The target is a helix-turn-helix transcriptional regulator with the sequence: MTIGMRIRQIRKEKKITQEELAKNLGFSGSSAISYIENGQRKLNADKIPKLAECLGVNIEEIFLNKSRQNDDNN

The starting design is an 83-residue minibinder with the sequence: SSLLLRIARALRRIYEIKRNPERIRSERLRRRAIENDLNEARELIEAIEAAKEHPEEAPPEELEAIGHEEEFQLLVRVYRALQ

This is the structural model for those sequences.
Amino acid sequence: MTIGMRIRQIRKEKKITQEELAKNLGFSGSSAISYIENGQRKLNADKIPKLAECLGVNIEEIFLNKSRQNDDNN
Amino acid sequence: SSLLLRIARALRRIYEIKRNPERIRSERLRRRAIENDLNEARELIEAIEAAKEHPEEAPPEELEAIGHEEEFQLLVRVYRALQ
């Protein structure tokens, strides 16, 4: 699972739209989030802490390399 | 990877201290806590980089970490942004 796919998974779990996330991160539109989630655009590293905050998760949750059993207690 | 998660957790603690400085009212103690977390992250980053150069000498958790290069490089960039 790529980091972009992980971000999309968390965003959908938290029921946050791409538009809401883009606004909170200072992007002009939801397409930036779509490209990041699909791996078509690099994720700005300086936005990672704010991204985690906006998603309501800890930074390390973005970097979990998910398999089907990895996230038992979160 | 367990080492990548340890790096990410150290970086999270740094961000939380910087965002909520009132949790540690002493400026000296805040700087010390941030320094400790930066040092932990740096040491783990350096260990992973060394394992890439000499994988035959690396312990298993370092070998696991070098298999996640994209995540590792992103964490290094976050580390640099939080210094």

All structures and binding effects described here are computed rather than measured, and they may be mistaken.

The site has a hydrophobic center, formed by target residues Ile3, Ala45, Ile48, Pro49, Ile59, Phe63 and Leu64, and a border that includes the acidic Asp46, Glu53 and Glu60. Helix 4 of the binder lays Leu74, Leu75 and Val78 against the nonpolar surface, while helix 1 presents Arg9, Arg12 and Arg19 to the glutamates. Each trial is made on, and compared with, the best design so far, called the baseline.

Trial 1 makes the substitution R12K. Binder Arg12 lies against target Asn58, Ile59 and Glu60 and forms a salt bridge with the glutamate. R12K is predicted to be highly unfavorable for binding and is discarded. The variant cannot be placed reliably on the target, so its contacts are unknown. Since lysine keeps the positive charge, the position probably needs something more, such as the reach and hydrogen-bonding geometry of arginine's guanidinium group.

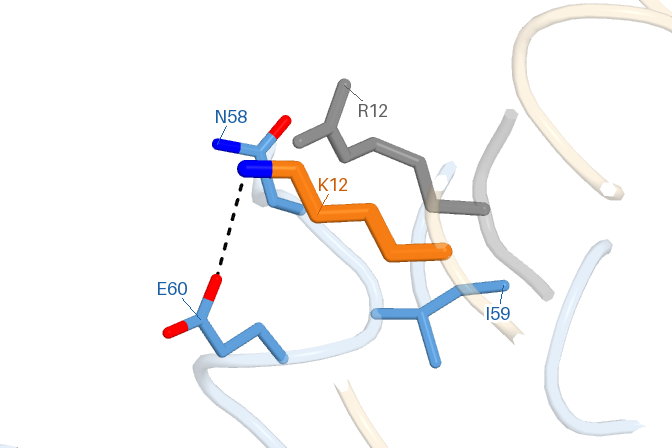
R12K beside target Asn58, Ile59 and Glu60, with the old side chain in gray, the new one in orange and the target's residues in blue. Each close-up shows one of several predicted models, with close polar atoms joined by dashes; only those that persist from model to model count as bonds in the text.

Trial 2 introduces Y15I/R19K in helix 1. Binder Tyr15 rests on target Pro49 and hydrogen-bonds to Glu53, with which binder Arg19 forms a salt bridge. The computed consequence for complex formation is a large loss, and the baseline stands. No dependable binding mode emerges. Isoleucine lacks tyrosine's ring and hydroxyl, and lysine is shorter than arginine, so either substitution could be responsible.

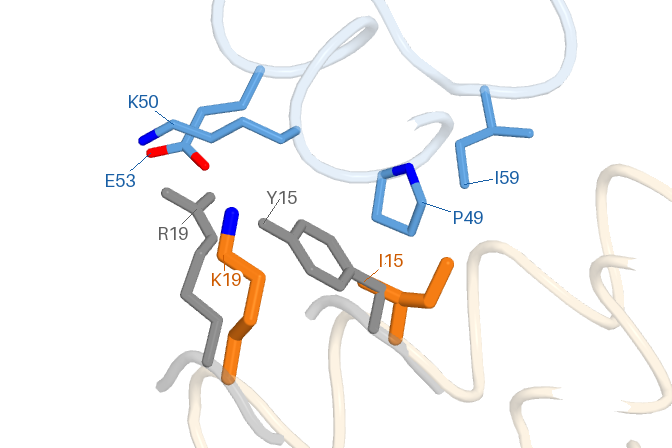
Y15I/R19K with target Pro49, Lys50, Glu53 and Ile59.

Trial 3 tests L5E/R77D. Binder Leu5, in helix 1, touches target Glu60 and Leu64, while binder Arg77, in helix 4, sits near the similarly charged target Lys42. If the binder takes on this pair, its engagement is expected to be impaired, so neither substitution is kept. The structure of the complex is uncertain. Adding carboxylates opposite an acidic border may cost more than is gained by relieving the repulsion from Lys42.

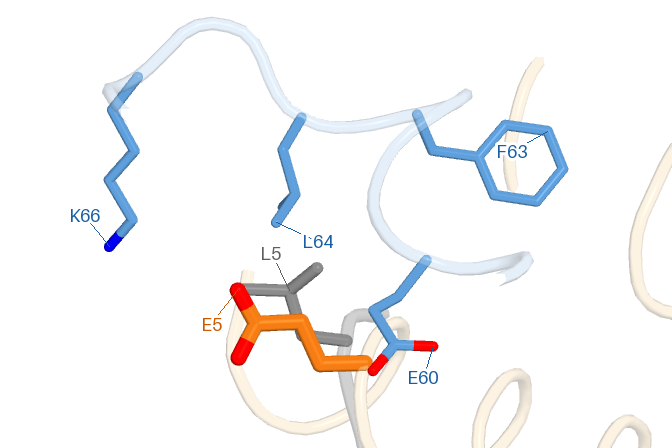
L5E with target Glu60, Phe63, Leu64 and Lys66.

Trial 4 makes V78F in helix 4, where the valine contacts target Ala45, Ile48 and Pro49. With V78F introduced, the predicted affinity rises sharply, and the variant becomes the baseline. Phe78 keeps Ile48 and Pro49 and exchanges Ala45 for Ile59, suggesting that the ring fills hydrophobic space beyond valine's reach.

The rest of the interface adjusts. Binder Ala8, Tyr15 and Glu70 gain contacts with target Phe63, Ile59 and Ile3, respectively. Target Glu53 loses its hydrogen bond from Tyr15 and its packing with Arg19, and binder Ala81 leaves target Asp46. The new packing apparently outweighs these losses at the border.

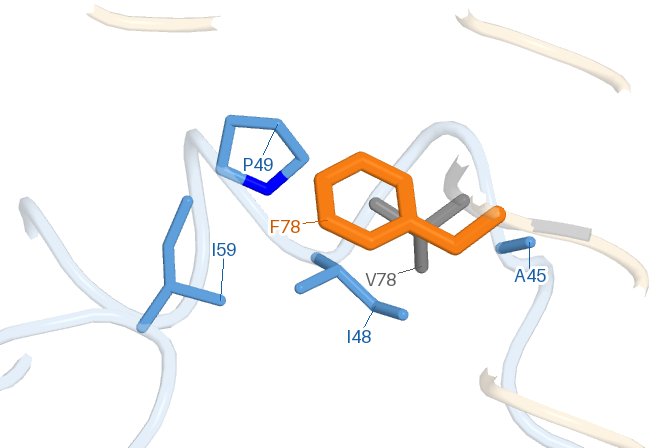
V78F with target Ala45, Ile48, Pro49 and Ile59.

Trial 5, R12Y, puts an aromatic ring in place of the arginine that spans target Asn58, Ile59 and Glu60. The model suggests that this leaves affinity far lower than before, and Arg12 stays. There is no trustworthy structure to inspect, but a neutral tyrosine cannot reproduce the salt bridge to Glu60, which is a plausible part of the cost.

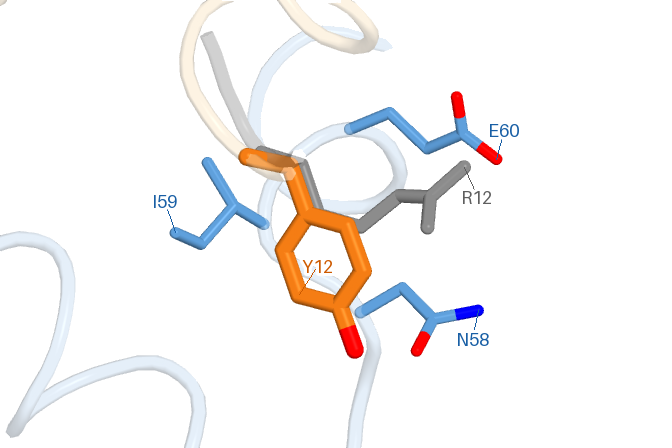
R12Y with target Asn58, Ile59 and Glu60.

Trial 6 makes the same exchange one helical turn earlier, R9Y. Binder Arg9 lies against target Glu60. The computed verdict is reduced binding, and the substitution is dropped. Tyr9 still touches Glu60, so the contacts alone do not explain the result. A positive charge near this glutamate may help even without a direct salt bridge.

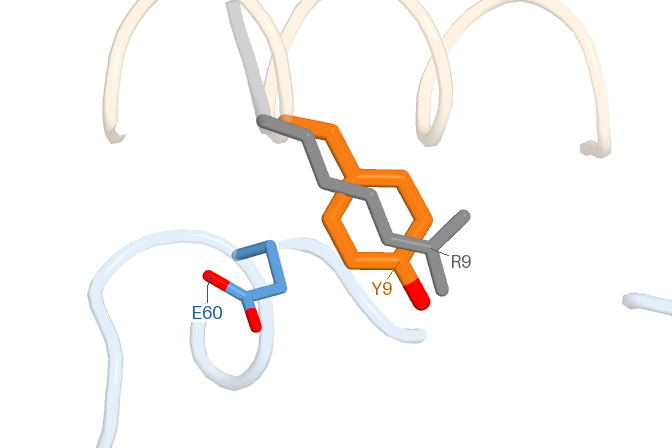
R9Y beside target Glu60.

Trial 7 tests R12V, placing a short, branched side chain where arginine meets target Asn58, Ile59 and Glu60. R12V is predicted to be strongly unfavorable and is rejected. Val12 reaches only Ile59, and binder Arg9 also loses contact with Glu60. Nonpolar contact with Ile59 seems a poor replacement for the hold that helix 1 has on the glutamate.

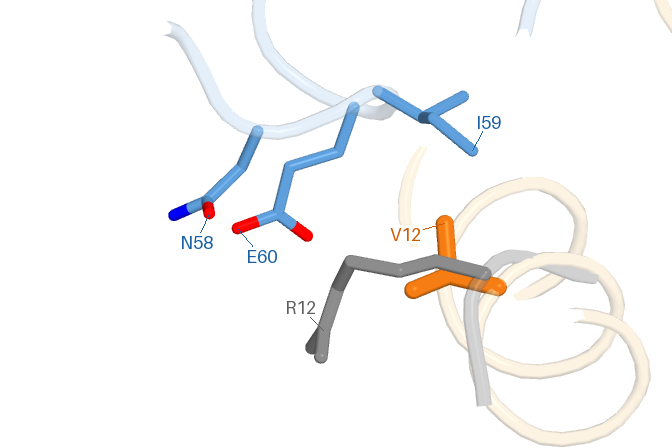
R12V with target Asn58, Ile59 and Glu60.

Trial 8 makes H68L in a binder loop, where the histidine touches and hydrogen-bonds to target Asn65. It makes little difference to modelled complex formation, and the baseline keeps His68. Leucine only grazes Asn65 and its side chain cannot form the bond. A peripheral hydrogen bond like this one may be worth little because water can satisfy both partners about as well.

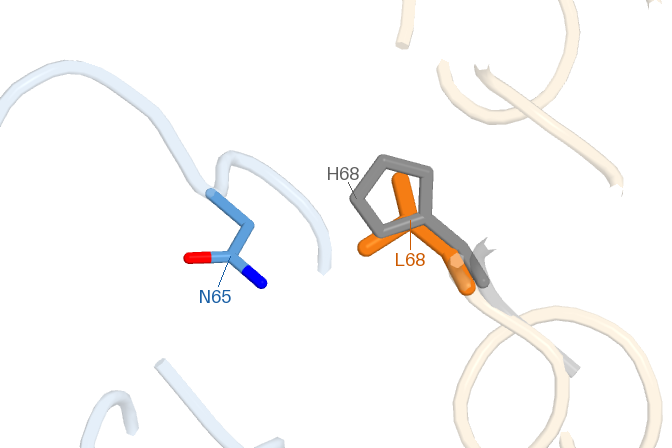
H68L beside target Asn65.

Trial 9 introduces L74A in helix 4. Binder Leu74 sits among target Ile3, Ala45, Ile48 and Phe63. With alanine here, engagement is expected to be severely impaired, so the leucine is retained. Ala74 touches Ile3 and Phe63 but falls short of Ala45 and Ile48. Binder Glu70 and Phe78 pick up target Thr2 and Phe63, respectively, while binder Ala8 loses Phe63 and His68 loses its hydrogen bond to Asn65. The likely problem is a gap in the hydrophobic center that these shifts do not repair.

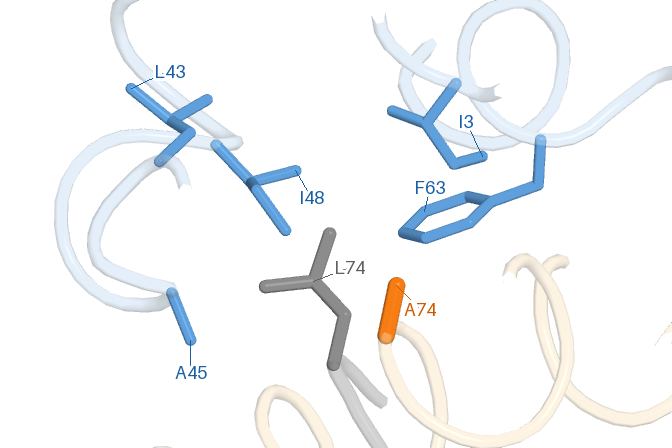
L74A with target Ile3, Leu43, Ala45, Ile48 and Phe63.

Trial 10 tests L5Q/G67A. Binder Leu5 contacts target Glu60 and Leu64, whereas Gly67, in helix 3, has no persistent contact with the target. With the pair introduced, predicted affinity rises, and both substitutions join V78F in the baseline. Gln5 keeps only Leu64, and Ala67 stays out of the interface. Binder Arg9 now forms a salt bridge with target Glu60, and binder Glu71 hydrogen-bonds to the backbone of target Ile3. Meanwhile, binder Tyr15 parts from Ile59, and Glu70 and Leu74 from Ile3. Glutamine may leave Glu60 freer to pair with Arg9 without adding the negative charge of L5E, and alanine may steady its helix, but their contributions cannot be separated.

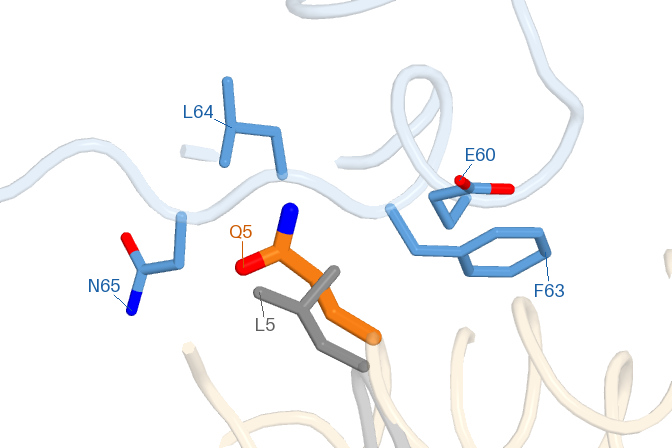
L5Q with target Glu60, Phe63, Leu64 and Asn65.

Trial 11 makes P60E in the binder's helix 3, at a proline with no lasting target contact. The model suggests that affinity stays about where it was, and the substitution is not adopted. The new glutamate finds no regular partner on the target either, which is consistent with a position outside the interface.

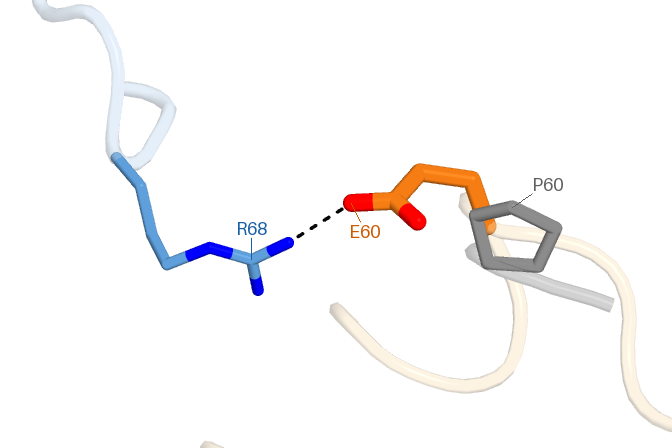
P60E shown with target Arg68.

Trial 12, R12T, offers a small polar residue in place of the arginine that contacts target Asn58 and Ile59 and pairs with Glu60. The predicted verdict is greatly reduced binding, and the baseline is unchanged. Thr12 touches Ile59 and hydrogen-bonds to the backbone of Glu60, and binder Tyr15 regains Ile59. These interactions apparently cannot make up for the lost salt bridge and the longer side chain's packing.

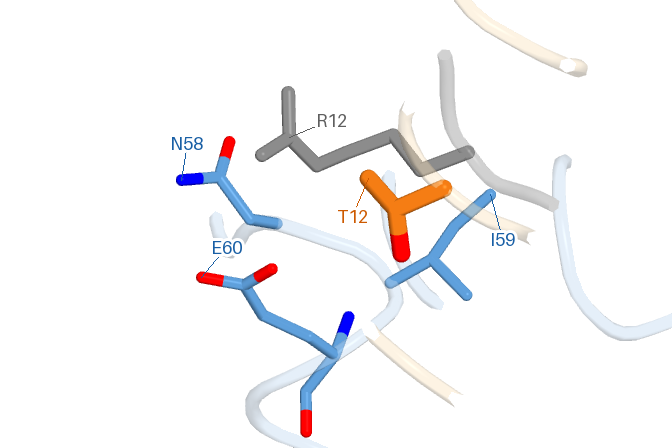
R12T with target Asn58, Ile59 and Glu60.

Trial 13 shortens two acidic side chains with E64D/E71D. Binder Glu64, in helix 3, makes no sustained target contact, while Glu71, in helix 4, lies against target Ile3 and Phe63 and bonds to the Ile3 backbone. The pair is predicted to be roughly neutral for binding and is not carried forward. Asp64 remains uninvolved, and Asp71 keeps the packing but loses the hydrogen bond, which hints that this bond contributes little.

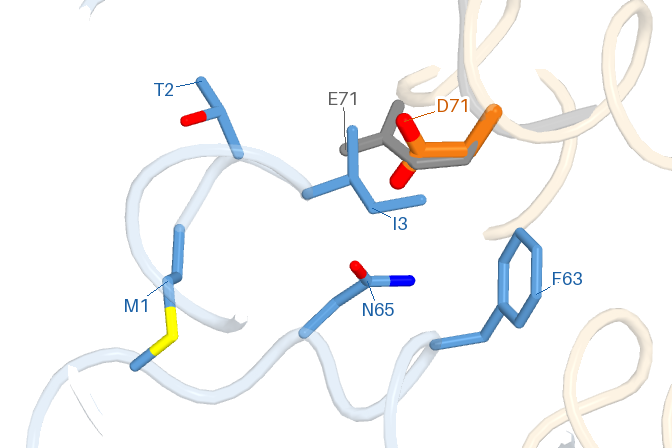
E71D with target Met1, Thr2, Ile3, Phe63 and Asn65.

Trial 14 introduces R12E/L74K. In the baseline, binder Arg12 meets target Asn58, Ile59 and Glu60, and Leu74 nestles among target Leu43, Ala45, Ile48 and Phe63. The computed consequence is a large loss of binding, and both substitutions are discarded. No reliable arrangement of the complex is found. Either change could account for this, since one sets a negative charge opposite Glu60 and the other would bury a positive charge among nonpolar residues.

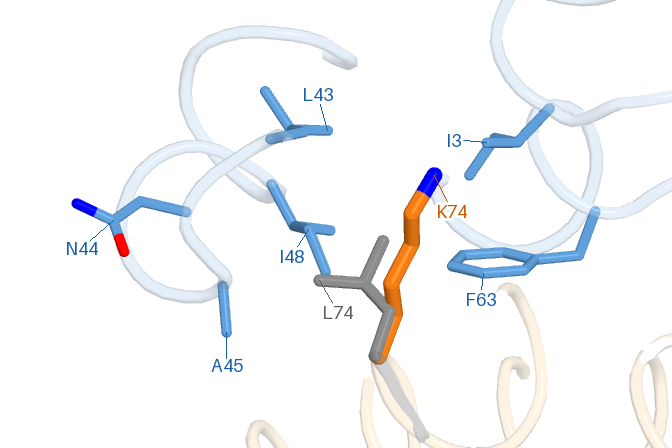
L74K, with the variant laid onto the earlier design's pose, among target Ile3, Leu43, Asn44, Ala45, Ile48 and Phe63.

Trial 15 makes A81I near the end of helix 4, where the alanine has no consistent target contact in the baseline. If the binder takes on A81I, its engagement is expected to be enhanced, and this variant becomes the baseline. Ile81 reaches target Ala45 and Asp46. The larger side chain probably helps by extending the packed face of helix 4 to the edge of the site.

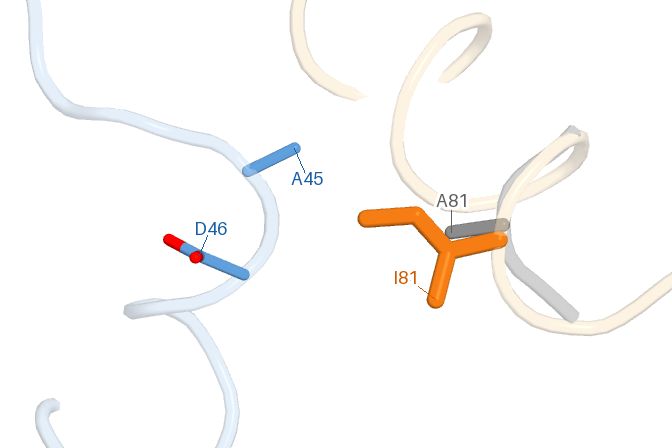
A81I with target Ala45 and Asp46.

Trial 16 tests R9Y/R77V. Binder Arg9 now has its salt bridge to target Glu60, and Arg77 just brushes target Ala45. With the pair introduced, predicted affinity falls steeply, and the baseline stands. Val77 settles against Ala45, but Tyr9 holds no stable contact with the target. Loss of the salt bridge is a plausible cause, in keeping with the earlier result for R9Y alone, although R77V may share the responsibility.

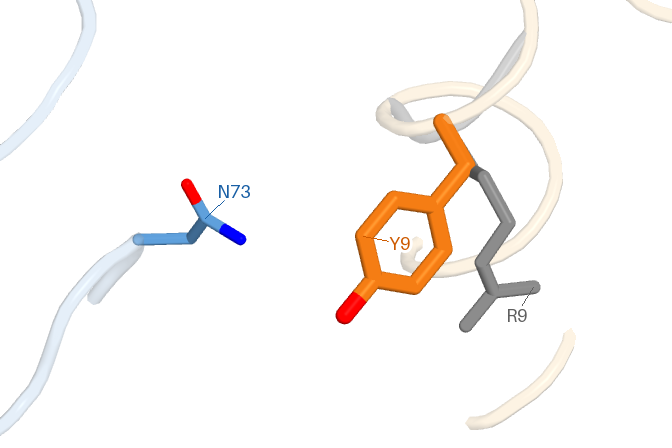
R9Y shown with target Asn73, with the old binder laid onto the new pose.

The best design overall carries L5Q/G67A/V78F/A81I. Its interface is modelled with confidence, and it is predicted to bind far better than the starting design.

Its sequence is: SSLLQRIARALRRIYEIKRNPERIRSERLRRRAIENDLNEARELIEAIEAAKEHPEEAPPEELEAIAHEEEFQLLVRFYRILQ

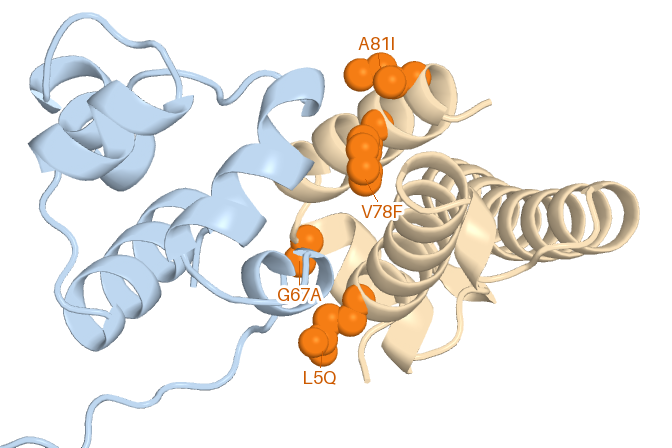
The whole final complex, with the target in pale blue, the binder in pale orange and the side chains that differ from the start as orange spheres.

The predictions favor a binder that fills this target's hydrophobic center and meets its Glu60 with positive charge. On binder helix 4, that means substantial nonpolar side chains: leucine at 74 against target Leu43, Ala45, Ile48 and Phe63, phenylalanine at 78 against Ile48, Pro49 and Ile59, and isoleucine at 81 against Ala45 and Asp46. On helix 1, it means arginine at 9 and especially at 12, where even lysine does not serve. Glutamine at 5 and alanine at 67 are favored as a pair, and Tyr15 and Arg19 are best retained, though they are tested only together.

The changes tried at binder positions 60, 64, 68 and 71 make little predicted difference. What the predictions advise against is replacing either arginine that faces target Glu60 or shrinking Leu74 to alanine. Less certainly, they also warn against burying a charge in the hydrophobic center and adding acidic residues opposite the target's acidic border.